# Mutating a nanobody against Streptomyces SsgA

The target was SsgA, a sporulation protein from Streptomyces. Its binding site consisted mostly of strands, with hydrophobic side chains bordered by loops and arginines.

Target sequence: MAYHLDKSLDMELVLAPDEHVTVPASLRYGSDDPYAVTFAFHTGTEAPVTWTFARDLLADGVLRPTGDGDIRLWPSGAGHGMVLNLALSSPAGRARLAAPLRVVTDWLTHTYHLVPAGRETDDLDVEAELCRLLHGAG

Starting nanobody: QVQLQESGGGLVQPGGSLRLSCAASGFNIDDYVMSWVRQAPGEGREWVSSILSLFGLTYYADSVKGRFTIARDNVKNTLYLLMDSLKSDDTAVYYCARIDDYTGGISWGQGTQVTVSS

Predicted structure:
Amino acid sequence: MAYHLDKSLDMELVLAPDEHVTVPASLRYGSDDPYAVTFAFHTGTEAPVTWTFARDLLADGVLRPTGDGDIRLWPSGAGHGMVLNLALSSPAGRARLAAPLRVVTDWLTHTYHLVPAGRETDDLDVEAELCRLLHGAG
Amino acid sequence: QVQLQESGGGLVQPGGSLRLSCAASGFNIDDYVMSWVRQAPGEGREWVSSILSLFGLTYYADSVKGRFTIARDNVKNTLYLLMDSLKSDDTAVYYCARIDDYTGGISWGQGTQVTVSS
Repeated sequence: MAYHLDKSLDMELVLAPDEHVTVPASLRYGSDDPYAVTFAFHTGTEAPVTWTFARDLLADGVLRPTGDGDIRLWPSGAGHGMVLNLALSSPAGRARLAAPLRVVTDWLTHTYHLVPAGRETDDLDVEAELCRLLHGAG
Repeated sequence: QVQLQESGGGLVQPGGSLRLSCAASGFNIDDYVMSWVRQAPGEGREWVSSILSLFGLTYYADSVKGRFTIARDNVKNTLYLLMDSLKSDDTAVYYCARIDDYTGGISWGQGTQVTVSS
């Protein structure tokens, strides 16, 4: 049985020095794709722009500068003002956003409670999951 | 190398219109957040408008909303600011800016003077 953890939040898109605009976003995780997280950016169309990357990359990025290529992550600020910075890059374009660090970290912790690090393949074993379902029969 | 060259500024009467251009080289404007920022004499820089290629969105400062239009021509690699209903408060040097993604840096053009004479 697949479980999903979704969290809505507001992210700040950089437009200029000291100028930001709020972009509604969602953090998405499913136990059926346990190595990956998705950020979905709701830009006013019916289809959000999505960015899928390694959960472990996000786990590193909330602690220290990490990533390359398509996504770079680093924390900044102090106290209640701490943010996770995202620098997104693709053939379609680039953007820099900031998310409240505590919201991202709390959600990420819940994904690791759902599927612990090092146990991602255990939860995706179809035969083991089928055996668990059949346990109720016997 | 990244270069931004603004043009199209000039002297205009209140209520008049201008089109500013920003010719870009060394990168594709479609790949970045591109912004117009202005600076009036003796004042700090004021953000005017941005276009975000990744999400296909445009944003405007309240002071110019409904009067100014940001646009781009990806074939000419040129950013535009179409300014209508100009006021004396719009008098400033207008800069084209590219928002760099990693270090928080900004690449700036040289600026073009807009003067609205009342």

All structures and binding outcomes here were computed, and none was measured. Numbering runs sequentially along each chain, without an antibody scheme.

Of the binder's three recognition loops, CDR2 faced hydrophobic target residues including L13, F41 and W51, while CDR1 and CDR3 both reached target R94. Each round mutated the running best, initially the starting nanobody.

## Round 1

The first mutation was D to Y at position 31, where the binder's backbone hydrogen-bonded to that of target R94. Predicted association seemed to hold, and the running best stayed. Tyrosine kept the bond, which needs no particular side chain, and leaned on target P91 without evident benefit.

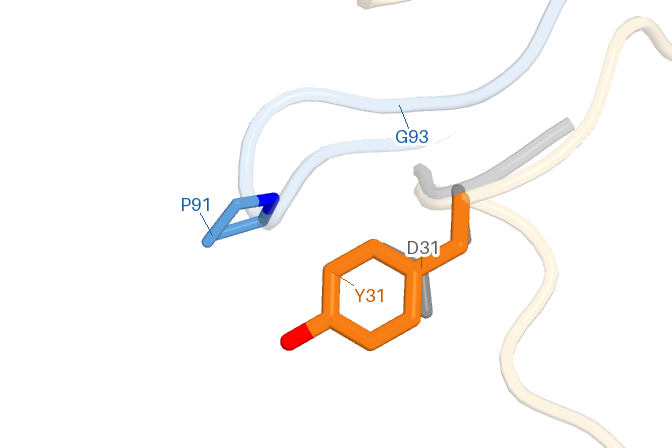
D to Y at position 31, with the old side chain gray, the new one orange, and target P91 and G93 blue. These views use one predicted model apiece and draw its polar contacts as dashes; the text goes by what most predictions agree on, which may be fewer bonds.

## Round 2

D to Q at position 31 accompanied Y to E at position 32; both original residues hydrogen-bonded to target R94. The pair was modelled as affinity-neutral and set aside. Binder E32 formed a salt bridge with R94, but binder R98 now lay near that arginine, so repulsion may have offset the attraction.

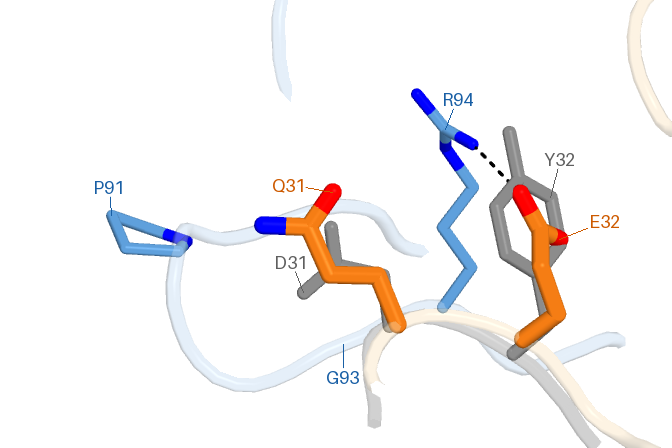
D to Q at position 31 and Y to E at position 32, with target P91, G93 and R94.

## Round 3

Y to W at position 102 enlarged a CDR3 ring lying against target R72 and W74. This binder was predicted to stick about as well as the running best and was not kept. Tryptophan met the same partners, suggesting that either ring sufficed.

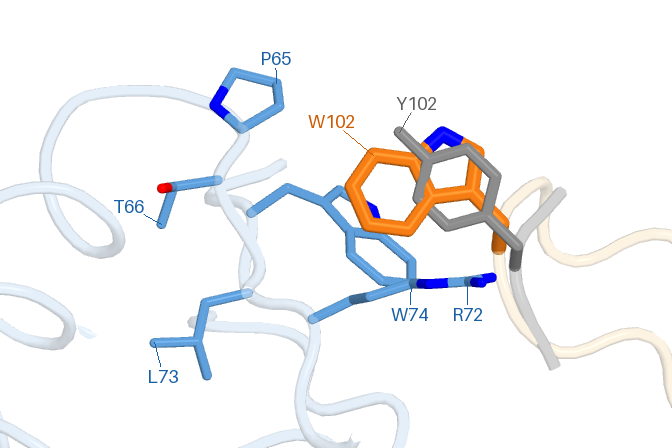
Y to W at position 102, with target R72 and W74.

## Round 4

CDR3 received I to L at position 99, which touched target L15, and T to D at position 103, which had no steady partner. The binder showed a predicted gain in affinity and became the running best.

Binder L99 now rested on target V14, and D103 grazed target R96. Binder D31, V33 and F55 added contacts with target R94, L15 and A95, respectively. Better packing or charge complementarity could have helped, but neither mutation was tested alone.

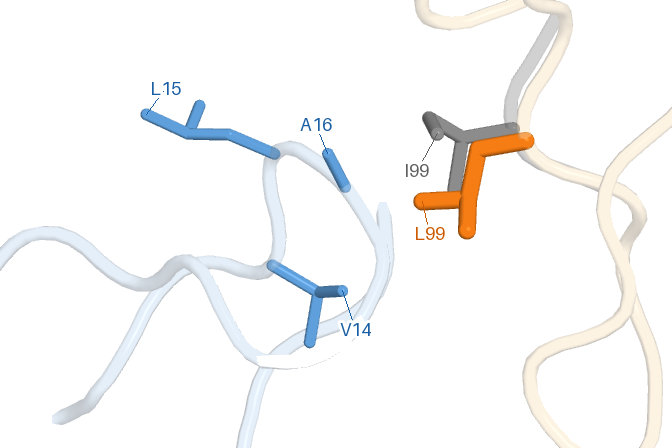
I to L at position 99, with target V14, L15 and A16.

## Round 5

D to E at position 31 lengthened a residue whose backbone bonded to target R94. The modelled interface was about as good as that of the running best, which stood. Glutamate added a salt bridge to R94, perhaps offset by binder V33 and Y59 losing contact with target L15 and L13, respectively.

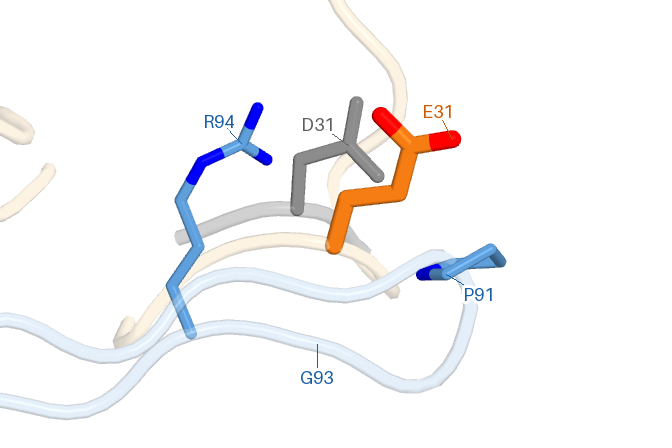
D to E at position 31, with target P91, G93 and R94.

## Round 6

D to Q at position 31, beside target R94, came with L to I at position 52, against target L13 and L15. Predicted association seemed to improve, and both were carried forward.

Glutamine added a hydrogen bond to the backbone of target P91, while isoleucine kept both hydrophobic partners. An amide can donate a bond that a carboxylate cannot, although altered packing at position 52 might equally have contributed.

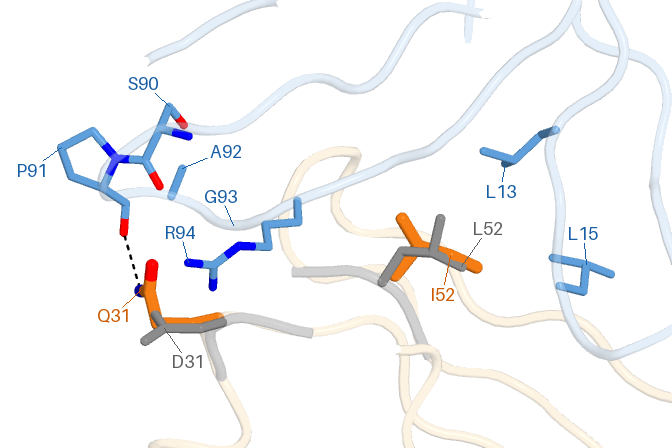
D to Q at position 31 and L to I at position 52, with target L13, L15, P91 and R94.

## Round 7

Y to A at position 32 removed a ring lying on target R94, and S to M at position 50 replaced a hydroxyl bonded to the backbone of target L15. The pair was computed to reduce affinity greatly and was discarded. No reliable binding arrangement emerged, leaving lost packing or crowding as conjectures.

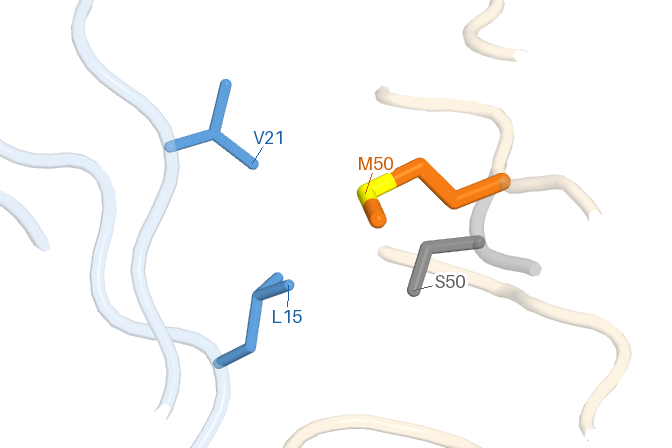
S to M at position 50, with target L15 and V21.

## Round 8

Q to E at position 31, which bonded to target P91 and R94, joined L to E at position 54, which nestled among target W51, L88 and A92 through A95. This binder was predicted to stick far worse than the running best and was dropped. It could not be placed with confidence; putting a charge in leucine's hydrophobic niche was a plausible cause.

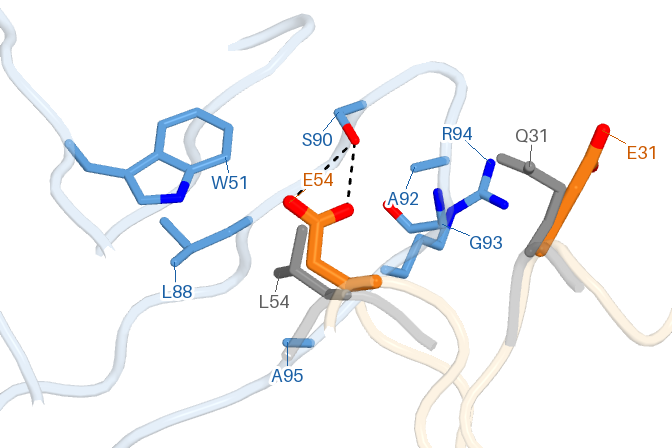
L to E at position 54 and Q to E at position 31, with target W51, L88 and R94.

## Round 9

S to F at position 50, bonded to target L15, was paired with S to L at position 53, which skimmed target A92. The binder showed a predicted loss in affinity, and the running best remained.

Phenylalanine contacted target L15, A16 and E19, while leucine stayed peripheral. Hydrogen bonds from binder positions 35 and 50 to the L15 backbone disappeared, as did some from Q31. The added bulk probably did not repay these losses.

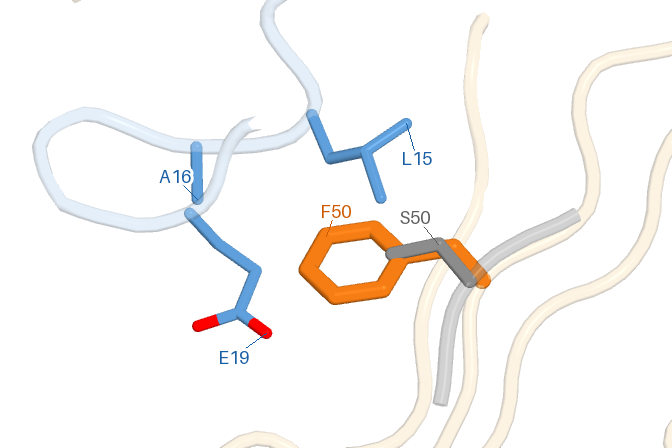
S to F at position 50, with target L15, A16 and E19.

## Round 10

F to T at position 55 removed a ring surrounded by target L13, F41, T43, V49, A95 and L97, while Y to M at position 59 replaced one touching target L15 and V21. The modelled interface was far worse, and neither was kept. Methionine retained its partners, but threonine only brushed V49, pointing to a vacated hydrophobic pocket as the likelier cause.

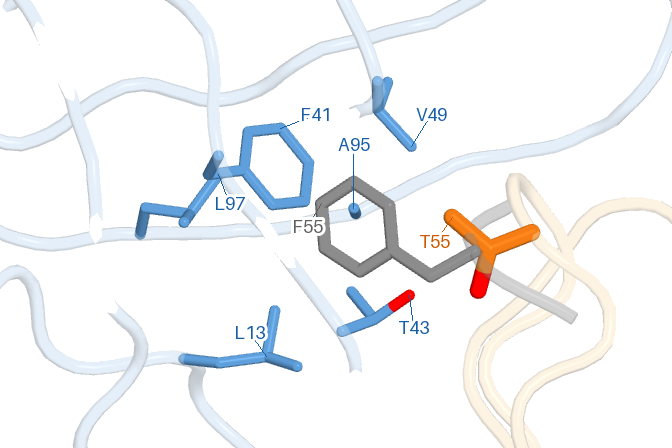
F to T at position 55, with target L13, F41, V49 and L97.

## Round 11

S to M at position 50, against target L15, returned with L to Y at position 54, against target W51 and L88. Predicted association deteriorated sharply, and the pair was rejected. Either larger side chain might have crowded the interface, but there was no dependable arrangement to inspect.

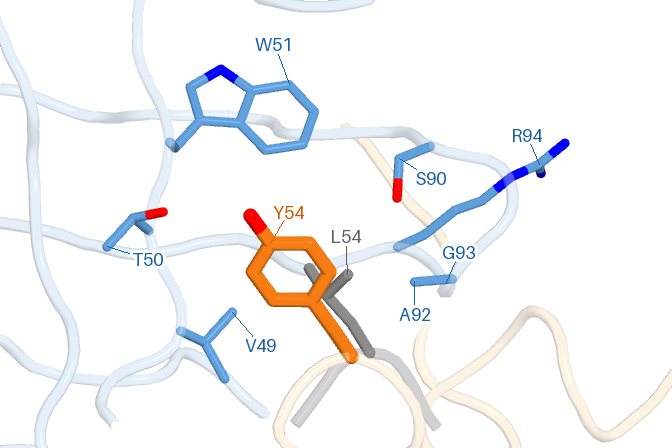
L to Y at position 54, with target V49, W51 and R94.

## Round 12

Q to D at position 31, bonded to target P91 and R94, accompanied F to L at position 55, in the pocket around target F41. The variant was predicted to be strongly affinity-reducing and was discarded. The P91 bond vanished, and leucine reached only target L13 and V49, suggesting that hydrophobicity without the ring's size and shape was insufficient.

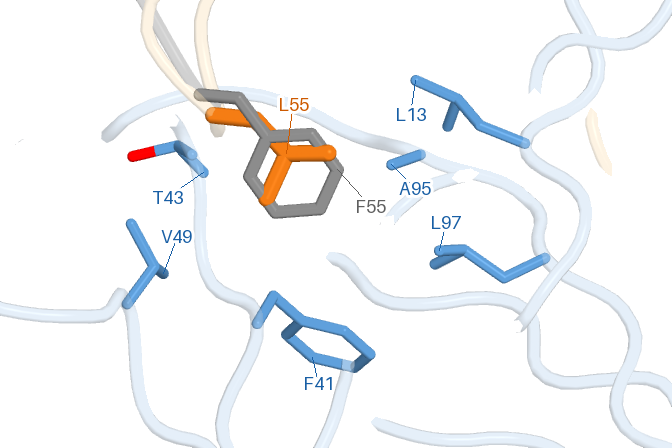
F to L at position 55, with target L13, F41, V49 and L97.

## Round 13

F to A at position 55 shortened the same pocket residue, and L to Q at position 57 changed a neighbour resting on target T43. The binder was expected to stick far worse than the running best and was dropped. Glutamine kept its contact, whereas alanine scarcely reached target T43 and T45. Binder L54 also lost target L88 and A92, so removing the ring may have unsettled nearby packing.

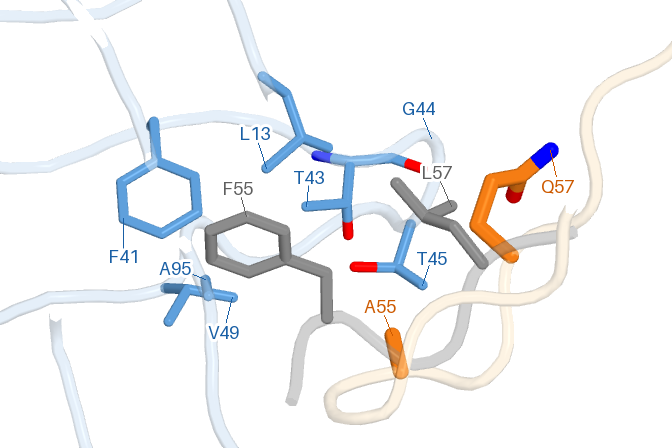
F to A at position 55 and L to Q at position 57, with target F41, T43 and T45.

## Round 14

L to R at position 54 was made alone, in the niche beside target W51 and L88. The binder showed a large predicted loss in affinity and was rejected.

Arginine left the niche and hydrogen-bonded to the backbone of target P91 and A92, while binder F55 lost target L13 and F41. The long, charged side chain apparently could not replace leucine without displacing CDR2.

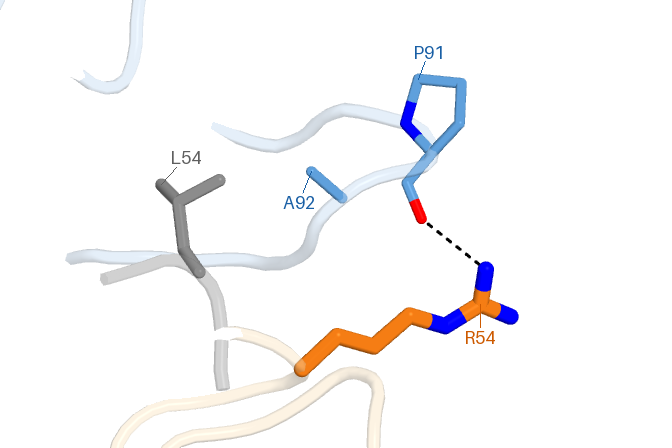
L to R at position 54, with target P91 and A92 and the old binder laid onto the new pose.

## Round 15

Q to D at position 31, bonded to target P91 and R94, came with L to V at position 99, against target V14. The computed interface roughly equalled that of the running best, which was retained. Aspartate lost the P91 bond, while valine touched target V14 and L15. Unless valine compensated, that bond mattered little, further implicating position 55 in round 12.

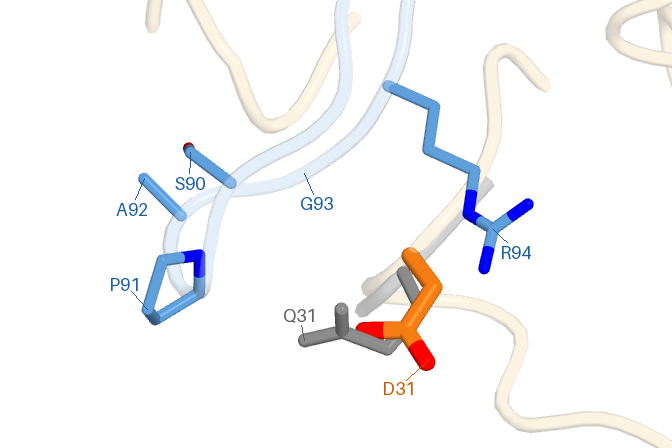
Q to D at position 31, with target P91 and R94.

## Round 16

L to S at position 54, beside target W51 and L88, joined I to L at position 106, on target P17. Predicted association seemed to deteriorate, and both were set aside. Binder L106 still met P17, while S54 bonded to the backbone of target A92 and R94 but lost W51 and L88. Polar contacts apparently substituted poorly for hydrophobic burial.

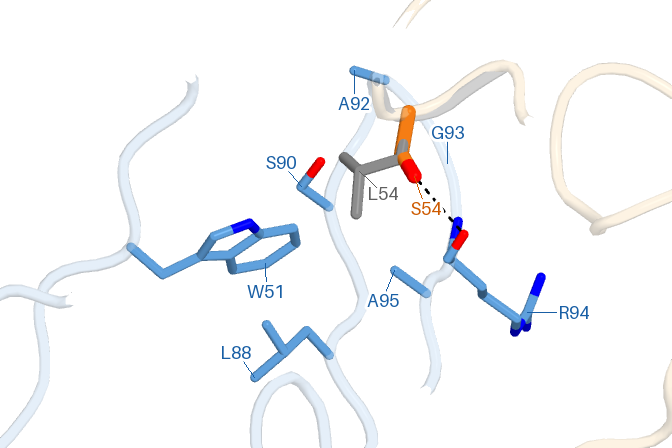
L to S at position 54, with target W51, L88, A92 and R94.

## Round 17

S to Y at position 35 replaced a small residue hydrogen-bonded to the backbone of target L15. The mutation was modelled as affinity-enhancing and entered the running best.

Tyrosine gave up that bond and lay against target A16 and P17, which binder L99 now also reached. Covering this nonpolar patch probably outweighed the loss, since aromatic rings pack well against proline.

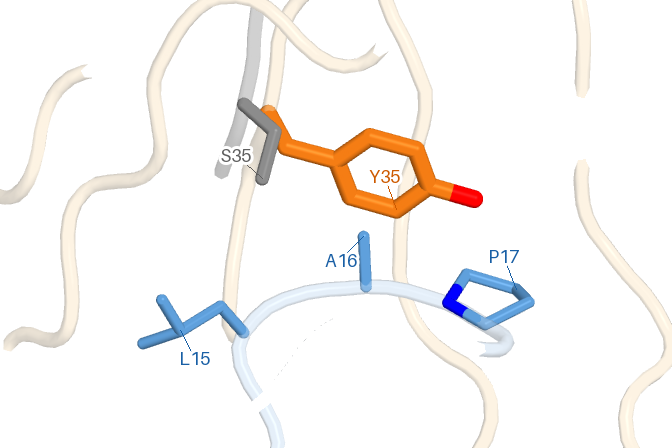
S to Y at position 35, with target L15, A16 and P17.

## Round 18

Y to S at position 35 removed the ring from target A16 and P17, alongside G to P at position 105, which lacked a steady contact. This binder was predicted to stick worse than the running best and was not kept.

Serine regained its bond and binder D103 formed a salt bridge with target R96, but binder L99 lost P17. Reduced packing was the likely cause, although proline, also without a steady partner, might have constrained CDR3.

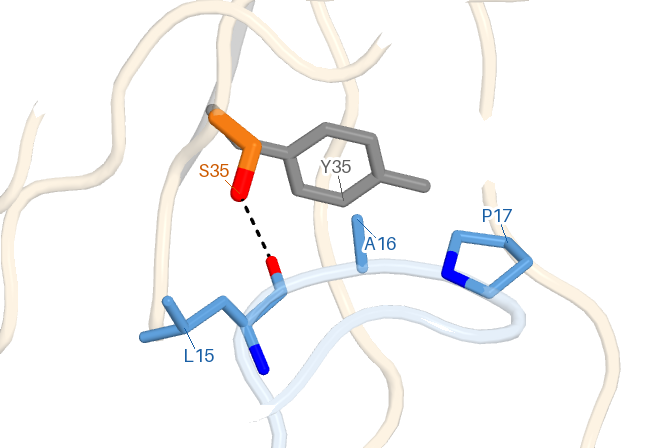
Y to S at position 35, with target L15, A16 and P17.

## What the predictions favored

The overall best came from round 17 and was predicted to bind far better than the start, with a confidently modelled interface. It carried D to Q at position 31, S to Y at position 35, L to I at position 52, I to L at position 99 and T to D at position 103.

Final nanobody: QVQLQESGGGLVQPGGSLRLSCAASGFNIDQYVMYWVRQAPGEGREWVSSIISLFGLTYYADSVKGRFTIARDNVKNTLYLLMDSLKSDDTAVYYCARLDDYDGGISWGQGTQVTVSS

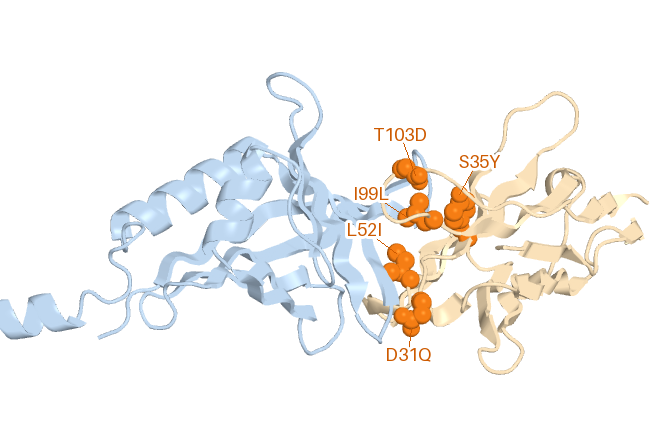
The final complex, with the target pale blue, the binder pale orange and side chains differing from the start as orange spheres.

The predictions favored a hydrophobic CDR2 core, with leucine at position 54 against target W51 and L88, and phenylalanine at 55 among target L13, F41, V49 and L97. Around it, they favored tyrosine at 35 over target A16 and P17, and aliphatic residues at 52 and 99. Serine at 50 appeared worth keeping, although bulkier replacements were only tested in pairs.

Binder positions 31 and 102 tolerated the alternatives tried, and new salt bridges to the target's arginines brought no evident gain. Above all, the predictions argued against smaller side chains at 55 and charged, small polar or bulky aromatic ones at 54.